Mutating a minibinder against a Scopulibacillus darangshiensis protein

The target is the pyridoxamine 5'-phosphate oxidase N-terminal domain-containing protein from Scopulibacillus darangshiensis.

Target sequence: MNYNSGERYLQKKYGTEKQALAFYQNQMLSYLNSLMIDFIAEQDMVFISTANKTGECDASFKSGTKGFVRVLDQTTLAYPEYRGNGVMASLGNIYENPHIGLMFVDFFQHQVGLHVNGTADIIENDRFFQDILQDQTLKNTIYNSEGTKAERWVLISLNEAYIHCSKHIPVLKRTKHNGLTETGKQKTTGDFFQTRKNKS

Starting binder: SIQRDPAFRREGRAAAERVLGGRPLRSAYARLNPWGRWIVIVTRADADGKLEPFPPEELERAKRAIRRVARRVARRLR

A model of the two together, with the target as the first chain:
């Protein structure tokens, strides 16, 4: 398997091949180990990257209940797609280009991140429960957490998983506010960047 | 689909369990994705019902066994 001809070219050009080989051998896995599985189970946020057929990228932020990104086995993950604004930018990319990158970041307790890269496809919610989930306990667990909120699932076959450097991850705190600012004011409106046409 | 075929469910699980020394599996199935790649899910549980990871070489053997059965069943269904 050729991991990436562009990065290997640059490694050779700039003399970092030994460092890169050490990383591939010591820090990159083609499966999730127990610690990665436990880490993903604690996350309620993930950043995803997708691209269309011509390589135009999208970056998206997804959130849910703790563990909403489900580890189905050591090389398979799934996350729910909820009803949104109908644009379906990431799903549209996956439809024509299966490559996907996930980045989990724990800002709060461990200040560490995890990259999970692989290939994805889209499964309707009823087919996910009928065809993909074979274990009744897992079906019940996911259904009790999600109900019928998910319209679809993104099923990911993992190619690689590796640590995201903790050195520059800020320490954050969780708050209990309900969409208000720290002073209790209303949260920002949906037109925060003021892109709508003038209402004169 | 292959996941719904009773022969696949029996044969795939048995083939994977056989290459793993007869230990029962929790999940054992495969799906052909739109890009022509077989996506295989195989899991086992420990005594407490928690997901128990495989050593990498055992995982690959089990997945290969399931893929082989899935290809055979797919040919039969045509």
């Amino acid at each position: 398997m050729n991991y990436n001809s562009g990065e290997r070219y640059l490694q050779k050009k700039y003399g970092t091949e030994k460092q890169a080989l050490a990383f591939y051998q010591n820090q990159m896995l083609s499966y999730l180990n127990s610690l990665m599985i436990d880490f993903i189970a604690e996350q309620d946020m993930v950043f995803i990257s997708t691209a269309n057929k011509t390589g135009e990228c999208d970056a998206s932020f997804k959130s849910g209940t703790k563990g909403f990104v489900r580890v189905l086995d050591q090389t398979t993950l799934a996350y729910p797609e909820y009803r949104g604004n109908g644009v379906m930018a990431s799903l549209g990319n996956i439809y024509e280009n299966p490559h996907i990158g996930l980045m989990f970041v724990d800002f709060f307790q461990h200040q560490v991140g995890l990259h999970v890269n692989g290939t994805a496809d889209i499964i309707e919610n009823d087919r996910f429960f009928q065809d993909i989930l074979q274990d009744q306990t897992l079906k019940n667990t996911i259904y009790n957490s999600e109900g019928t909120k998910a319209e679809r699932w993104v099923l990911i076959s993992l190619n690689e998983a590796y640590i995201h450097c903790s050195k520059h991850i800020p320490v954050l705190k969780r708050t209990k506010h309900n969409g208000l600012t720290e002073t209790g004011k209303q949260k920002t409106t949906g037109d925060f960047f003021q892109t709508r046409k003038n209402k004169s | 689909s292959i996941q719904r075929d009773p022969a696949f469910r029996r044969e795939g699980r048995a083939a994977a369990e056989r290459v793993l020394g007869g230990r029962p599996l929790r999940s054992a199935y495969a799906r052909l994705n739109p890009w022509g790649r077989w996506i295989v899910i195989v899991t086992r549980a420990d005594a407490d019902g928690k997901l128990e990871p495989f050593p990498p070489e055992e995982l690959e053997r089990a997945k290969r066994a399931i893929r082989r059965v899935a290809r055979r069943v797919a040919r039969r269904l045509r």

None of these binders has been made or tested; all structures and binding effects are predictions.

The first round tries V42Y, and the variant, modelled in complex, seems a far weaker binder. Val42, in the binder's second strand, makes a backbone hydrogen bond to target Asp73. With tyrosine there is no reliable pose to inspect, but the large ring may disrupt the packing that positions this strand.

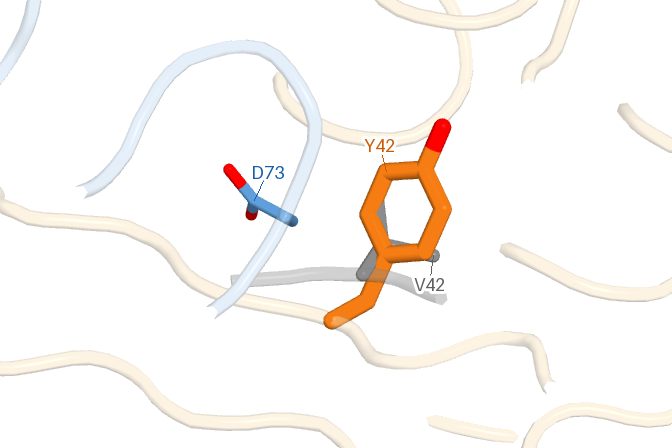
V42Y beside target Asp73, with the old side chain gray, the new one orange and target residues blue. In every panel, a dashed line is a polar contact in that particular model; the text goes by what most predictions agree on, which may be fewer bonds.

Next to the parent sequence, Q3R is predicted to bind worse. Binder Gln3, in the N-terminal loop, rests against target Asp131. Arginine keeps that contact and adds a salt bridge, but it also brings positive charge near target Arg127, and the repulsion may outweigh the gain.

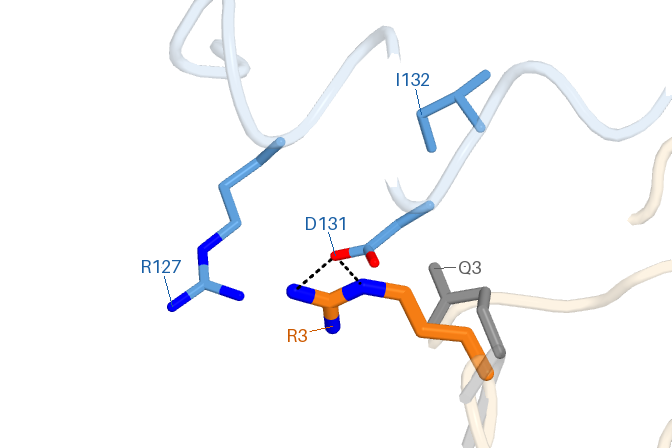
Q3R with target Arg127, Asp131 and Ile132.

With W35I, the predicted interface is likely poorer than the parent's. From a binder loop, Trp35 spreads across target Pro98, Ala120 and Asp121, whereas isoleucine holds only Pro98. The second strand picks up contacts with target Leu155, apparently too little to compensate for the lost ring.

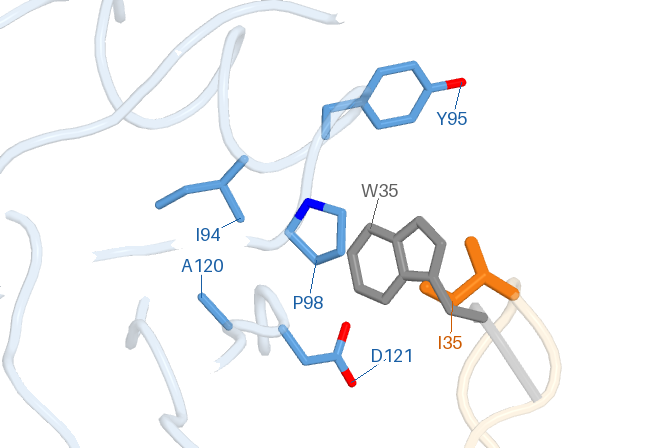
W35I with target Pro98, Ala120, Asp121 and nearby residues.

Between the parent sequence and R37H, neither is the better predicted binder. Arg37, in the binder's second strand, only grazes target Thr119, Ser157 and Asn159, and histidine makes no lasting contact. There seems to be little to lose here, and the starting sequence remains the parent.

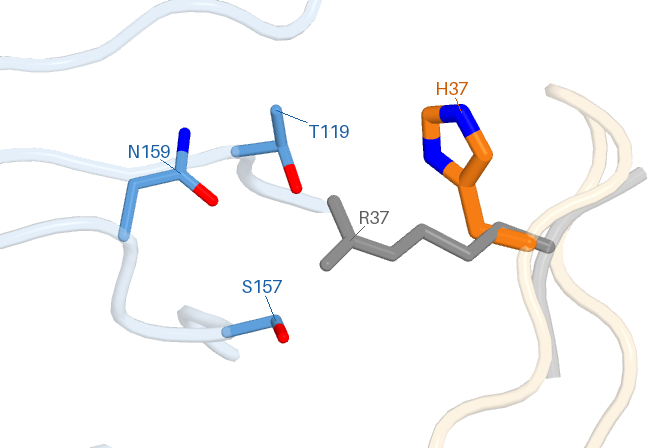
R37H near target Thr119, Ser157 and Asn159.

Carrying A28L, the modelled complex appears more stable than the parent's. Ala28, in the binder's first strand, scarcely reaches target Gln134, while Leu28 makes a backbone hydrogen bond to it, and neighbouring Tyr29 gives up its own contact there. Since the bond uses the main chain, leucine probably helps indirectly by settling the strand. The mutation is carried forward.

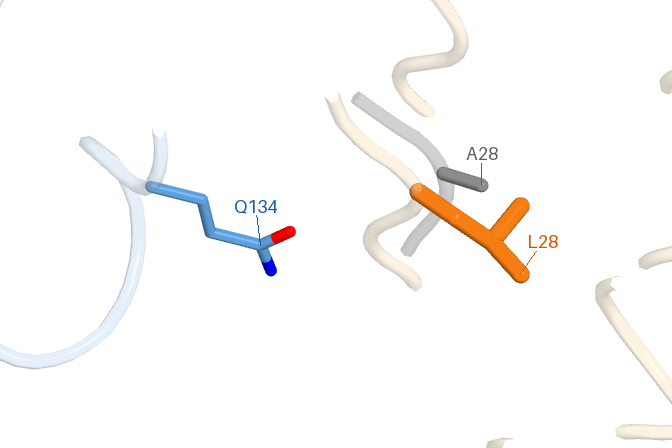
A28L beside target Gln134.

When you put F54P into this new parent, predicted affinity falls sharply. Binder Phe54, in a loop, makes a backbone hydrogen bond to target Gln74, and proline leaves only a glancing contact. Proline has no amide hydrogen to donate and restricts the backbone, either of which could cost that bond.

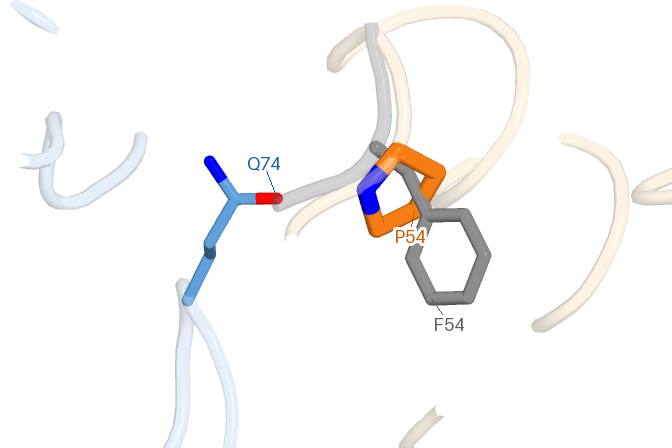
F54P beside target Gln74.

The K63S variant, modelled with the target, looks a much weaker binder. From the binder's second helix, Lys63 forms a salt bridge with target Asp73 and a hydrogen bond with Thr75. The variant has no dependable pose, but a short, uncharged serine presumably cannot replace these interactions.

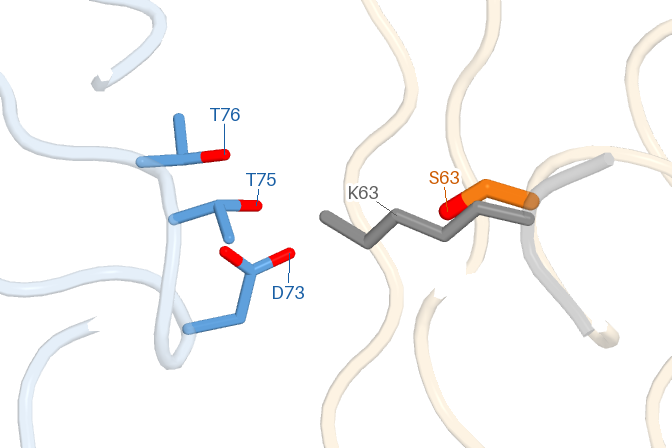
K63S with target Asp73, Thr75 and Thr76.

Compared with the parent sequence, P53L is expected to bind better. Pro53, in a binder loop, lies against target Gln74; leucine keeps that contact and extends to Ser34 on a target helix. Binder Ile39 also gains packing against target Asp121 and Leu155. The longer nonpolar side chain plausibly covers more surface, and P53L joins the parent.

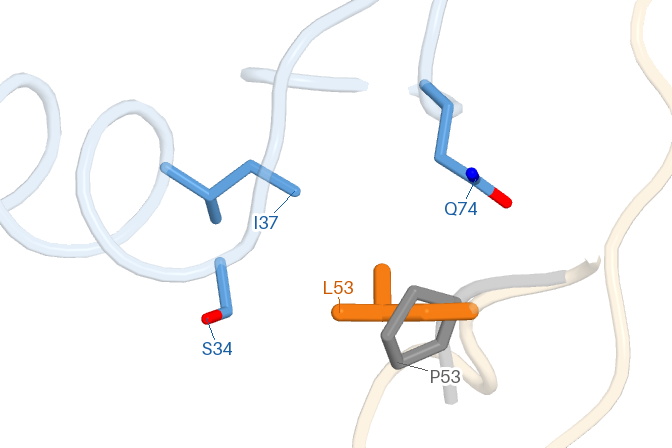
P53L with target Ser34, Ile37 and Gln74.

For W35R, the computed interface is likely as good as the parent's. Binder Trp35 now lies against target Glu96, Asn97 and Pro98, and arginine retains only Pro98. At target Asp121, a hydrogen bond from binder Asn33 replaces the salt bridge from binder Arg31. Isoleucine also kept just Pro98 yet did worse in an earlier parent, so these contacts do not fully explain the difference. Tryptophan stays.

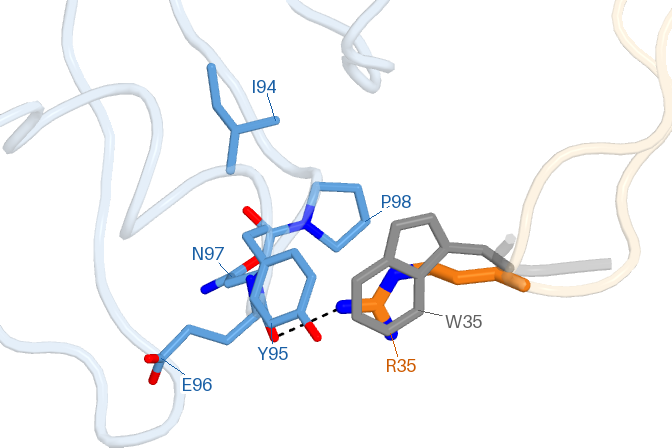
W35R with target residues Ile94 through Pro98.

Another round tries F54P, now beside Leu53, and of the two sequences the parent is the better predicted binder. The backbone hydrogen bond to target Gln74 disappears again, although binder Leu53 gains contact with target Ile37. The penalty is smaller this time, but its recurrence suggests the bond matters.

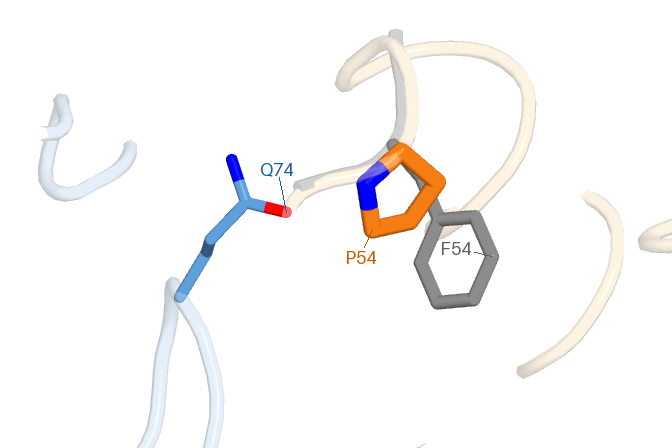
F54P next to target Gln74.

With Q3H, the modelled complex appears as stable as the parent's. Binder Gln3 by now only brushes target Asp131 and Gln134. Histidine packs against Asp131 and hydrogen-bonds to it, to no net benefit, and is not kept. Being mostly neutral, it may escape the repulsion suspected for arginine.

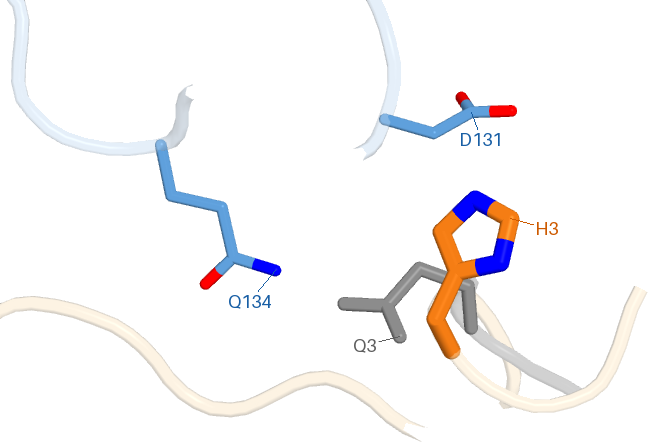
Q3H with target Asp131 and Gln134.

Introduce T43S, and predicted affinity rises. Thr43, in the binder's second strand, packs against target Asp73, while serine only skims Leu72 and Asp73. The gains are elsewhere: binder Ile41 reaches target Ile132 and Leu155, and binder Lys63 adds a hydrogen bond to target Thr76. Removing a methyl group may let the strand seat more snugly. T43S enters the parent sequence.

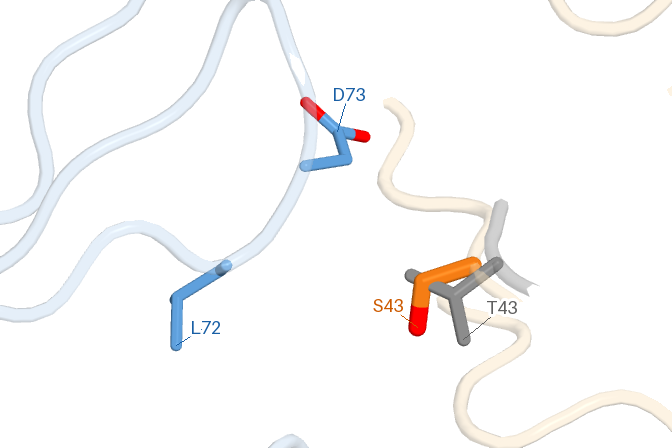
T43S with target Leu72 and Asp73.

Modelled on the target, the I39L variant seems a weaker binder. Ile39, on that same binder strand, touches target Asp121 and Leu155. Leucine keeps only Leu155, and binder Ile41 loses its contact with that residue. The two side chains are the same size, so shape, or isoleucine's greater preference for strands, is the likely cause.

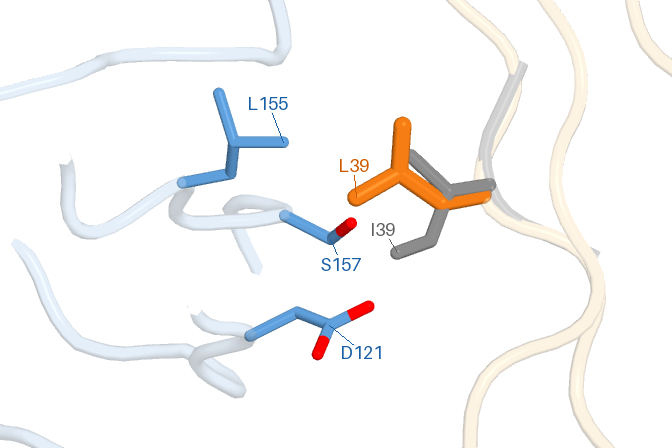
I39L with target Asp121, Leu155 and Ser157.

Set against the parent, L51D is predicted to bind less well. Leu51, in a binder loop, packs against target Asp73; aspartate loses this and just grazes target Val71. An acid beside an acid is probably unfavorable. The contacts that Ile41 and Lys63 of the binder gained with T43S also disappear.

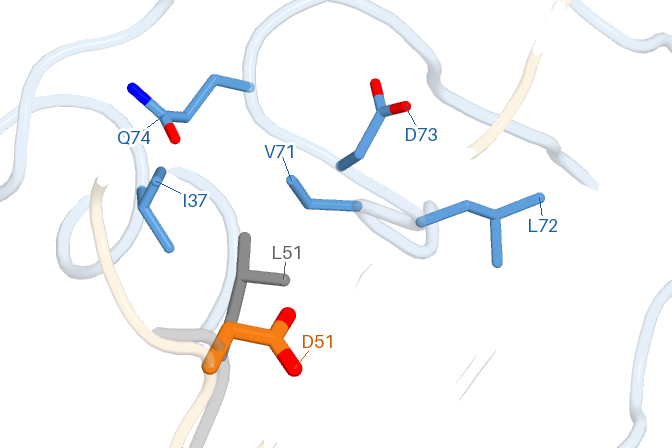
L51D with target Ile37 and Val71 through Gln74.

The predicted interface of R26N is likely on a par with the parent's. Arg26, in the binder's first strand, shares a main-chain hydrogen bond with target Asp135 and packs against it and Leu138. Asparagine gives up Leu138 but still touches and hydrogen-bonds to Asp135, so the positive charge looks dispensable. The parent is unchanged.

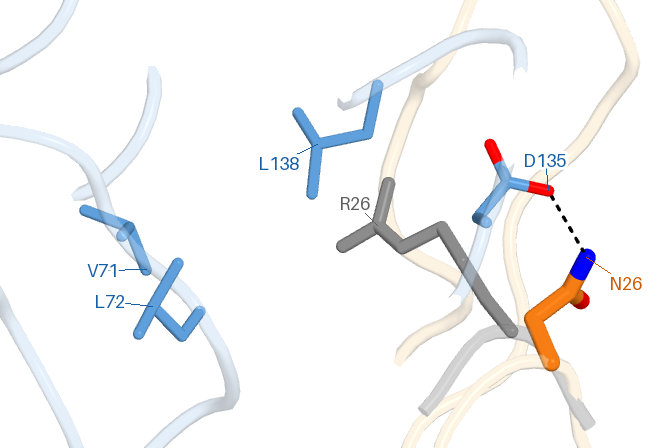
R26N with target Asp135, Leu138 and nearby residues.

Of the parent sequence and L51F, the predictions favor the parent. Phenylalanine extends the leucine's contact with target Asp73 to Ile37, Leu72 and Gln74. Yet, as with aspartate, binder Ile41 loses target Leu155 and binder Lys63 loses target Thr76. Leucine may suit this spot because it fills it without disturbing those contacts.

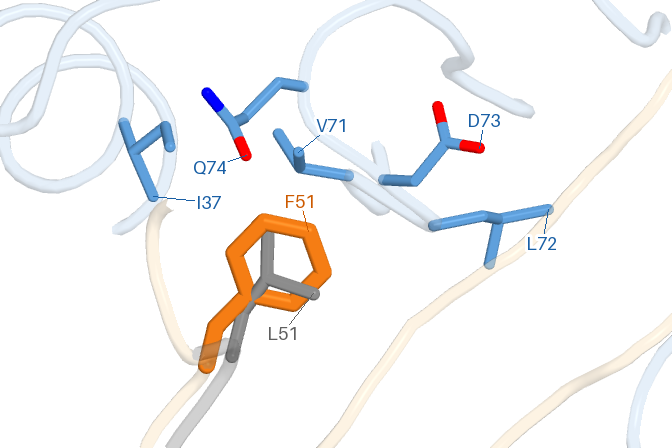
L51F with target Ile37 and Val71 through Gln74.

Carrying L59N, the computed complex appears less stable than the parent's. Leu59, on the binder's second helix, leans on target Gln74, whereas asparagine hardly meets Gln74 or Thr75. Although glutamine is polar, it seems better served here by nonpolar packing than by another amide.

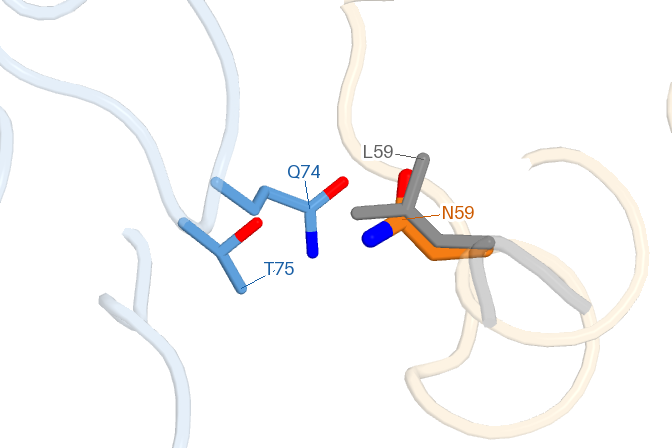
L59N with target Gln74 and Thr75.

When you put in R31H, predicted affinity holds. In the binder's first strand, Arg31 forms a salt bridge with target Asp121, and histidine substitutes a hydrogen bond, which apparently suffices. Binder Ile39 and Ile41 also lose some packing, and the contacts do not explain why that costs nothing here. Arginine stays.

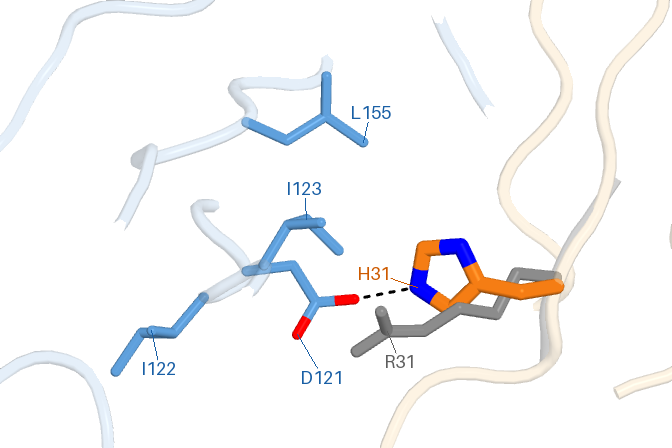
R31H with target Asp121, Ile122, Ile123 and Leu155.

The best design combines A28L, P53L and T43S, and is predicted to bind far better than the starting sequence, with a confidently modelled interface.

Final binder: SIQRDPAFRREGRAAAERVLGGRPLRSLYARLNPWGRWIVIVSRADADGKLELFPPEELERAKRAIRRVARRVARRLR

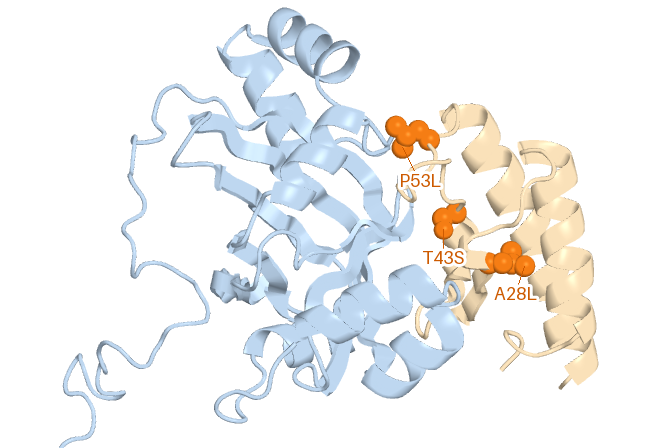
The final complex, with the target pale blue, the binder pale orange and side chains that differ from the start as orange spheres.

The predictions favor a binder that grips the target from Leu72 to Thr76. On the binder, that means valine at 42 and phenylalanine at 54, whose backbones bond to target Asp73 and Gln74, and a long, positive lysine at 63 for target Asp73, Thr75 and Thr76. Leucines at binder positions 51, 53 and 59 supply the surrounding packing. The modelled second strand does best with isoleucine at 39 and a small serine at 43, alongside Ile41, which reaches target Ile132 and Leu155. Leucine at binder position 28 is favored beside target Gln134.

The binder's edges look more tolerant: hydrogen-bonding side chains at 26 and 31 serve for target Asp135 and Asp121, position 35 accepts tryptophan or arginine, and position 37 takes histidine without cost. The predictions argue most strongly against tyrosine at binder position 42, proline at 54 and serine at 63. They also discourage arginine at 3, isoleucine at 35, leucine at 39, an acid or an aromatic ring at 51, and asparagine at 59.